# Swapping side chains in a nanobody against an ImmA/IrrE peptidase

The target is an ImmA/IrrE family metallo-endopeptidase from the Terrabacteria group.

Target sequence: MREASEIELIWAENLPDGVLGATNGKQIWLSSKQFQTERRCTLTHELVHIELGHDGCQPVAVEKQVCVEAARRLITIDQLRTWLPWALSMEELAECLWVDEDTLKARLENLTAEELQELSTVLSD

Starting nanobody, numbered sequentially along the chain: QVQLQESGGGLVQPGGSLRLSCAASGTDFYLNIVGWYRQAPGKERELVASIFLDDYTDYAESVEGRFTISRDNVKNTLYLQMNSLKPEDTAMYYCRDKRHNSWGQGTQVTVSS

Predicted structure:
Amino acid sequence: MREASEIELIWAENLPDGVLGATNGKQIWLSSKQFQTERRCTLTHELVHIELGHDGCQPVAVEKQVCVEAARRLITIDQLRTWLPWALSMEELAECLWVDEDTLKARLENLTAEELQELSTVLSD
Amino acid sequence: QVQLQESGGGLVQPGGSLRLSCAASGTDFYLNIVGWYRQAPGKERELVASIFLDDYTDYAESVEGRFTISRDNVKNTLYLQMNSLKPEDTAMYYCRDKRHNSWGQGTQVTVSS
């Protein structure tokens, strides 16, 4: 397992259209064409790839698993308990959590039974 | 302001079916725990079914397997499909948005032989 200090972050203007980030296991390229919130989510996504030993394109199912893991890192259950009762929309909730909406959807669609019970308590007044 | 309007109640024979609807305005159902409650004469209002994020449903034991809660987020409408109705299901049925502590006016369901 490689130490995180060996990972080089590279800002790129020349990534293919629609590509927000990429990794070869030692370097992470991030598109400079992203908002700060997206950059945060993209970086976490690429770090998950590195931790899982991925160094190239992955199947759709694996990419979904990476998205879910990144979402768990970016959005804790404590943050959801704090912000969910106040937010009026997905957009507002994503802003409060400092993530993009795709990351938020991945998190909410993959709550554990324990997490659901915790959120039910906060939302039931 | 939140407004909830129930419809679809009526008189039905035991074993019959009804589908209740609750149209909402002024709220986004997706992020809310929303549900159906019922109150029979002389009894306290009780939870029948609730739904959160389309994937997380809860049912009263007495209706599980017979009733199905669902919603249409485009129409902002909550549904309750009630099958195999029994006389004990007779009650006024209410739609509720827990976030706003809002209730509809209710729709009467009467199951009689």

Every structure and binding effect described here is computed, not measured.

## Candidate 1: L31F+Y56W

Against the starting design, our first baseline, L31F+Y56W is predicted to bind more weakly. In the baseline, L31 in CDR1 rests on target S89 and M90, while Y56 in CDR2 hydrogen-bonds to the backbone of target L108 and L111. Both swaps add bulk, and tryptophan lacks tyrosine's hydroxyl. Either could matter, but the candidate cannot be placed reliably on the target, so the cause stays open.

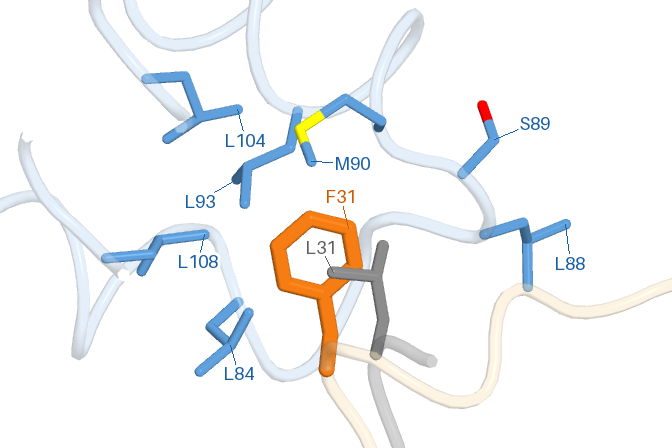
L31F beside target S89, M90 and L93, with the old side chain gray, the new one orange and target residues blue. These views use one predicted model apiece and draw its polar contacts as dashes; the discussion ignores those that don't recur across predictions.

## Candidate 2: L31F+R99E

With L31F+R99E, modelled binding drops. R99, in CDR3, hydrogen-bonds to the backbone of target A87. Glutamate reverses the charge and cannot donate a hydrogen bond to a backbone carbonyl. No trustworthy pose emerges to show what happens instead, and although L31F has now appeared in two setbacks, it has had a partner each time. The starting design stays.

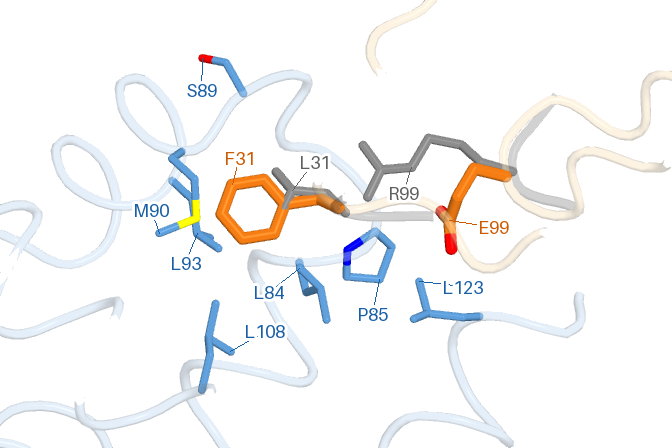
L31F+R99E superposed on the baseline pose, with target L84, P85, S89, M90 and L123.

## Candidate 3: D28G+L31Q

D28G+L31Q looks like a worse binder than the baseline in the prediction. Both positions are in CDR1, where D28 only grazes target L88 and S89. Glycine may loosen the loop, and glutamine puts a polar amide where leucine meets the hydrophobic target M90. These are chemical guesses, since the candidate's placement is uncertain, and neither swap is kept.

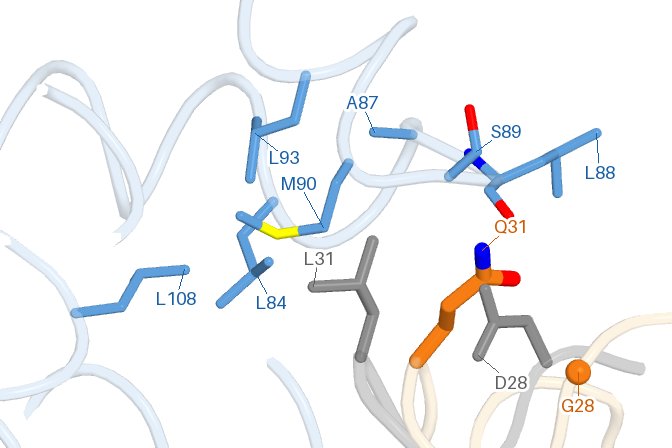
D28G+L31Q overlaid on the baseline pose, near target L88, S89, M90 and L93.

## Candidate 4: D54N+R99N

What D54N+R99N does to predicted binding is improve it greatly. In CDR2, D54 has no consistent partner, whereas N54 hydrogen-bonds to the backbone of target L108. In CDR3, arginine's bond to target A87 gives way to a bond from N99 to the backbone of target L84, plus packing against target L123. A short, neutral amide plausibly suits both sites because it can donate to a carbonyl without burying a charge.

The nanobody also shifts. Its T27 and D28 now hydrogen-bond to the backbone of target L88, and D28 settles against target S89, while Y56 gives up its bonds to target L108 and L111. With so much rearranged, neither swap can take the credit alone. Both go into the new baseline.

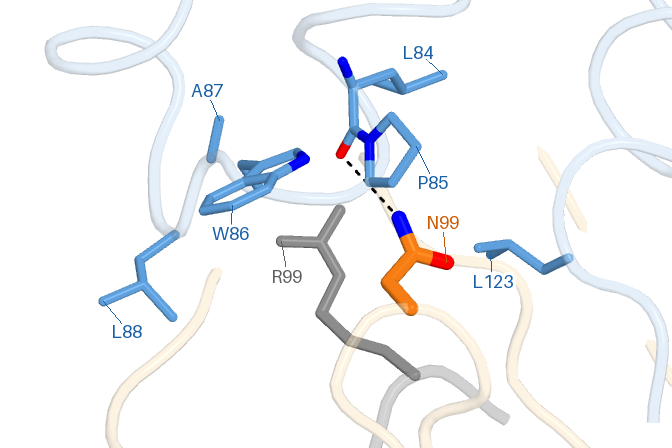
R99N among target L84, P85, A87 and L123.

## Candidate 5: F52M+Y56S

Set against the new baseline, F52M+Y56S is predicted to bind less tightly. It removes two aromatic rings from CDR2. F52 lies across target L84, L116, L119 and S120, of which methionine keeps only L116 and S120. Y56 leans on target L116 and Q117 and hydrogen-bonds to the latter, while serine makes no lasting contact. Binder L53 picks up target L111, but that apparently does not repay the lost cover over this leucine-rich surface. The rings stay.

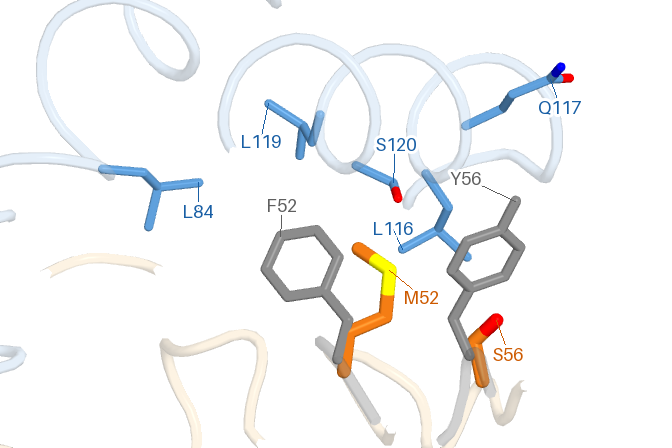
F52M+Y56S facing target L84, L116, Q117, L119 and S120.

## Candidate 6: L31M+I33L

Try L31M+I33L, both in CDR1, and computed binding rises. L31 touches target L84, S89, M90 and L93; methionine lets go of L84, keeps the rest and adds A87 and L88. Its flexible, unbranched chain may follow this target loop more closely while staying hydrophobic. L33 sits on target S120 and L123, just as isoleucine does.

Elsewhere, binder T27 gains packing against target L88 and binder K98 a hydrogen bond to target S124, while a salt bridge from binder R96 to target D125 disappears. The contacts change more at position 31 than at 33, but neither swap is tested alone. The pair joins the baseline.

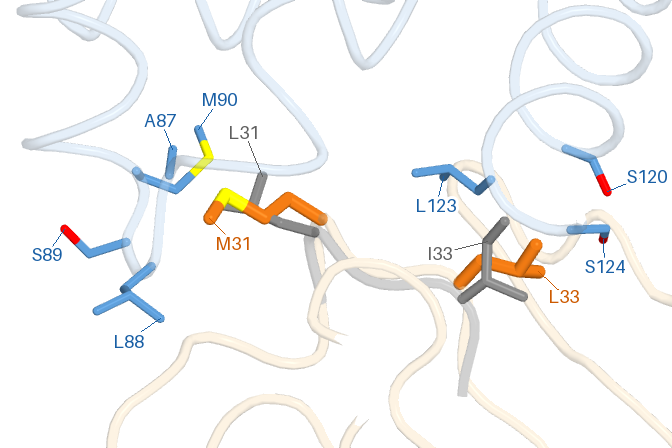
L31M+I33L with target A87, L88, S89, M90, S120 and L123.

## Candidate 7: D28P+N99I

D28P+N99I comes out as a far worse predicted binder than the baseline. Binder D28 pairs backbone to backbone with target L88, touches S89 and hydrogen-bonds to the backbone of M90. Proline, which has neither a backbone NH nor a polar side chain, merely brushes L88. In CDR3, I99 contacts target P85 and L123 but cannot make asparagine's bond to L84. The nanobody moves, and its T27 loses hold of target L88. Hydrophobic contact seems a poor substitute for these backbone bonds, and the baseline stands.

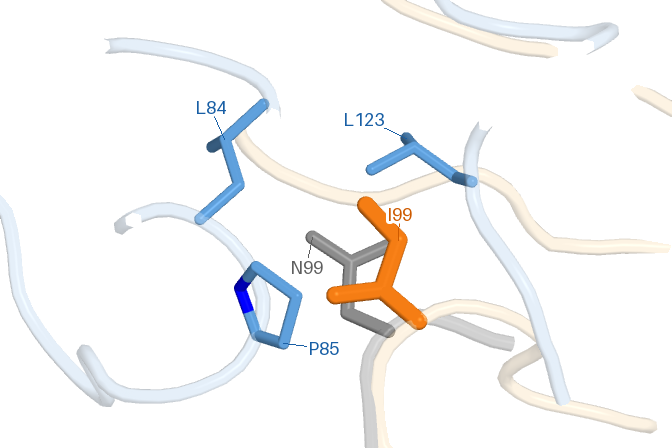
N99I next to target L84, P85 and L123.

## Candidate 8: M31N+K98S

The effect of M31N+K98S is to reduce modelled binding sharply. Binder M31 runs along target A87 through M90 and reaches L93, and K98 in CDR3 hydrogen-bonds to target S124. Both replacements are shorter and polar. There is no dependable structure to inspect, but the result fits with L31Q in suggesting that position 31 prefers a hydrophobic side chain. Both swaps are dropped.

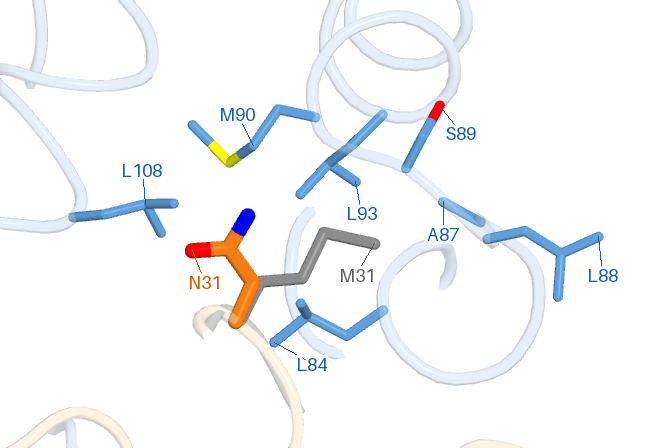
M31N superposed on the baseline pose, with target A87, L88, S89, M90 and L93.

## Candidate 9: Y30Q+N99D

Compared with the baseline, Y30Q+N99D is expected to bind more weakly. In CDR1, Q30 still touches target M90, as tyrosine does. D99 stays against target L123 but loses the bond to the L84 backbone, and neighbouring binder K98 loses its bond to target S124. Aspartate has nearly asparagine's shape, so the missing amide donor or the added charge is a likely cause, though losing the ring at position 30 may contribute. The baseline is unchanged.

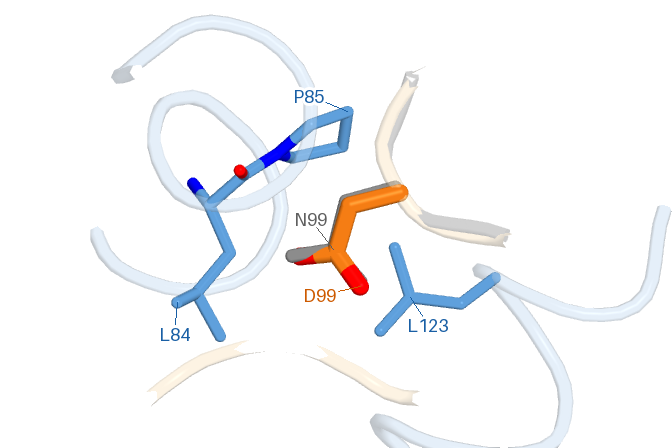
N99D beside target L84, P85 and L123.

## Candidate 10: F52L+H100Y

With F52L+H100Y, binding falls steeply in the model. Binder F52 spans target L84, L116, L119, S120 and L123, whereas leucine reaches only S120. In CDR3, tyrosine keeps H100's contact with target L88 but not its hydrogen bond to the A87 backbone.

The pose changes, bringing framework residues Y37 and L47 onto target L123, while binder T27 and D28 lose their bonds to target L88. The new contacts evidently do not compensate, and the candidate is set aside. As with F52M, hydrophobicity alone seems insufficient at position 52.

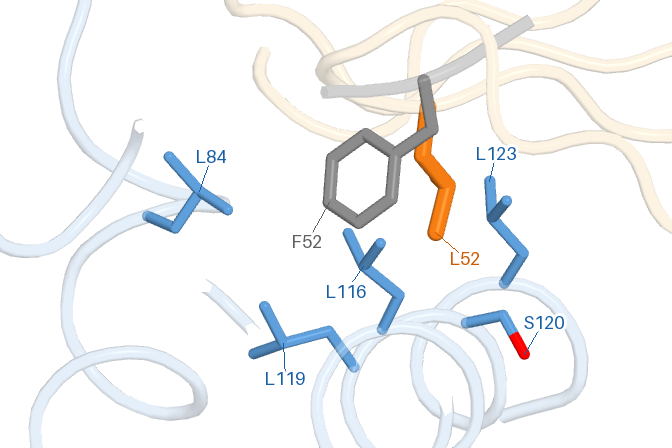
F52L opposite target L84, L116, L119, S120 and L123.

## Candidate 11: G26M+H100I

G26M+H100I looks like a much worse binder than the baseline, by prediction. Position 26, at the edge of CDR1, hardly meets target L88 as either glycine or methionine. I100 loses histidine's bond to the target A87 backbone and only skims L88, and binder T27 stops packing there too. The salt bridge from binder R96 to target D125 returns without rescuing the candidate. Histidine may be valuable for combining a flat ring with a well-placed hydrogen-bonding nitrogen, though losing glycine's flexibility could also hurt. Neither swap goes forward.

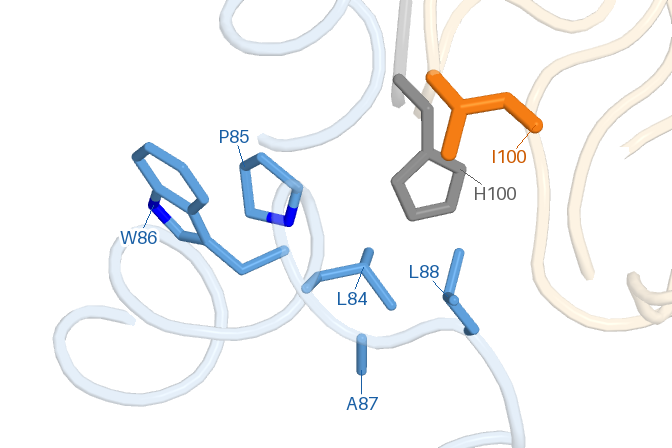
H100I alongside target W86, A87 and L88.

## Candidate 12: L53Y+Y56F

What L53Y+Y56F does to computed binding is cut it severely. In CDR2, L53 nestles against target L108 and L111, while tyrosine meets L108 and E109. F56 keeps target L116 but loses Q117. Binder N54 gains a bond to the target E109 backbone, yet binder F52 comes away from target S120 and L123, and binder M31 from target L88. Perhaps the larger ring at position 53 props the interface apart, but the swaps are not separated here. The baseline holds.

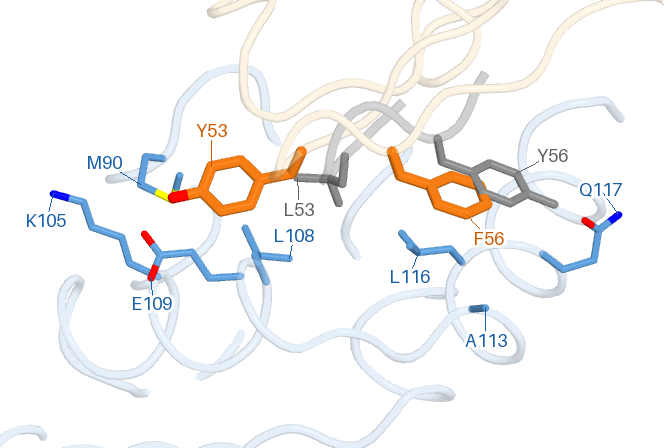
L53Y+Y56F with target L108, E109, L116 and Q117.

## Candidate 13: T27E+N99L

Next to the baseline, T27E+N99L is predicted to bind far more weakly. Binder T27 both touches target L88 and hydrogen-bonds to its backbone, and glutamate is longer and charged. Leucine at binder position 99, like isoleucine and aspartate, has no side-chain donor for target L84. Losing backbone bonds is a reasonable explanation, although the modelled complex is too uncertain to confirm it. T27 and N99 remain.

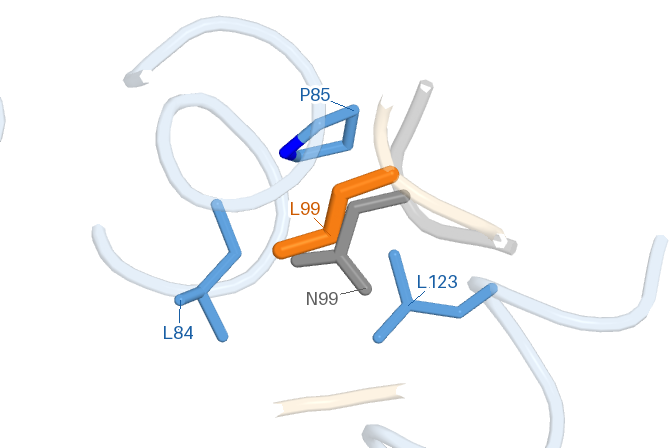
N99L overlaid on the baseline pose, near target L84, P85 and L123.

## Candidate 14: G26L+N54Y

Try G26L+N54Y, and modelled binding drops a long way. Binder N54 hydrogen-bonds to the target L108 backbone and rests against E109, a close approach that tyrosine may be too large to reproduce. G26 scarcely contacts target L88, so any cost of leucine there might come through the shape of CDR1. With no reliable pose, the contacts cannot decide between these, and the candidate is discarded.

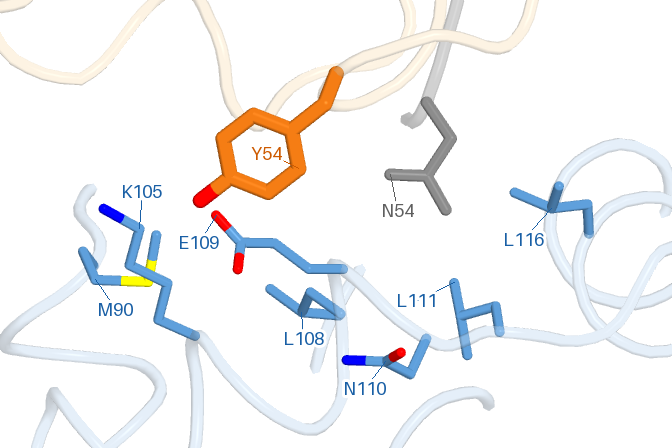
N54Y among target K105, L108, E109 and L111.

## Candidate 15: Y56F+K98L

Y56F+K98L looks like a better binder than the baseline in the prediction. F56 lies against target L116 and Q117 as tyrosine does, so the hydroxyl appears dispensable in this pose. L98 replaces lysine's hydrogen bond to target S124 with simple packing.

The contacts alone do not explain the gain; possibly it costs less to strip water from these nonpolar side chains. The result also casts suspicion on L53Y in candidate 12, without showing that Y56F helps by itself. Both swaps enter the baseline.

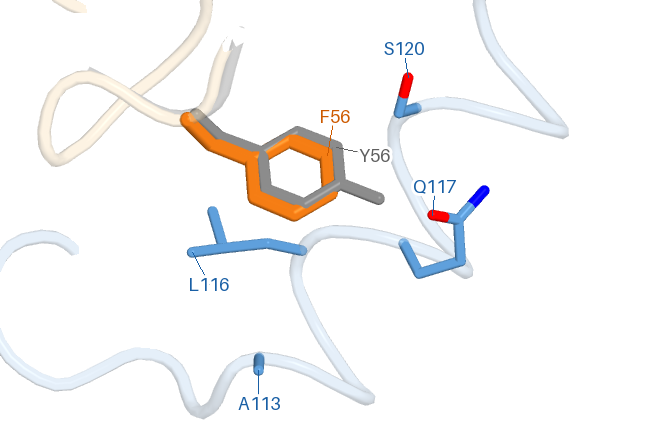
Y56F beside target A113, L116, Q117 and S120.

## Candidate 16: G26M+D28S

The effect of G26M+D28S is to lower predicted binding. Binder M26, like glycine, makes only glancing contact with target L88. S28 preserves the main-chain pairing with L88 but loses aspartate's contact with target S89 and its bond to the M90 backbone. Binder T27 also stops packing against target L88. The aspartate side chain therefore seems to do work of its own, although G26M may share the blame. Neither swap is retained.

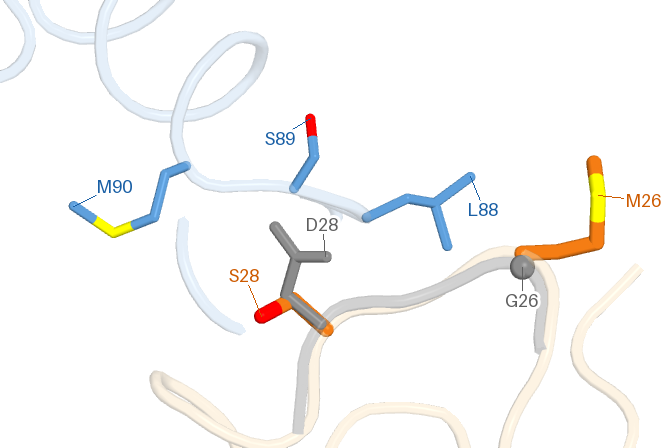
G26M+D28S along target L88, S89 and M90.

## The resulting design

The best design is candidate 15, which carries L31M+I33L+D54N+Y56F+K98L+R99N. It is predicted to bind far better than the start, and its interface is modelled with confidence.

Final sequence: QVQLQESGGGLVQPGGSLRLSCAASGTDFYMNLVGWYRQAPGKERELVASIFLNDFTDYAESVEGRFTISRDNVKNTLYLQMNSLKPEDTAMYYCRDLNHNSWGQGTQVTVSS

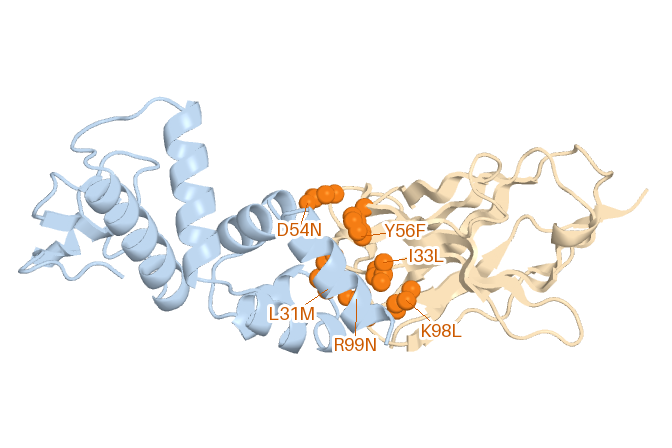
The whole final complex, with the target pale blue, the binder pale orange and side chains that differ from the start as orange spheres.

## What this target wants

The predictions favor hydrogen bonds to the target's backbone, surrounded by well-fitted packing. Since the swaps all come in pairs, individual preferences are inferences. Compact polar side chains supply the bonds: binder T27 and D28 at target L88 to M90, N54 at target L108 and E109, N99 at target L84, and H100 at target A87.

For packing, they favor a flexible hydrophobic methionine at binder position 31, beside Y30, against the region around target M90. Along the target helix from L116 to S124, they favor aromatic rings at binder positions 52 and 56 and accommodate leucines at 33 and 98. Binder L53 covers target L108.

They disfavor designs that put polar or aromatic residues at position 31, remove the rings at 52 and 56, add bulk at 26, 53 or 54, or replace the backbone-bonding residues. At position 99 especially, neither a charged nor a purely hydrophobic side chain appears to stand in for asparagine.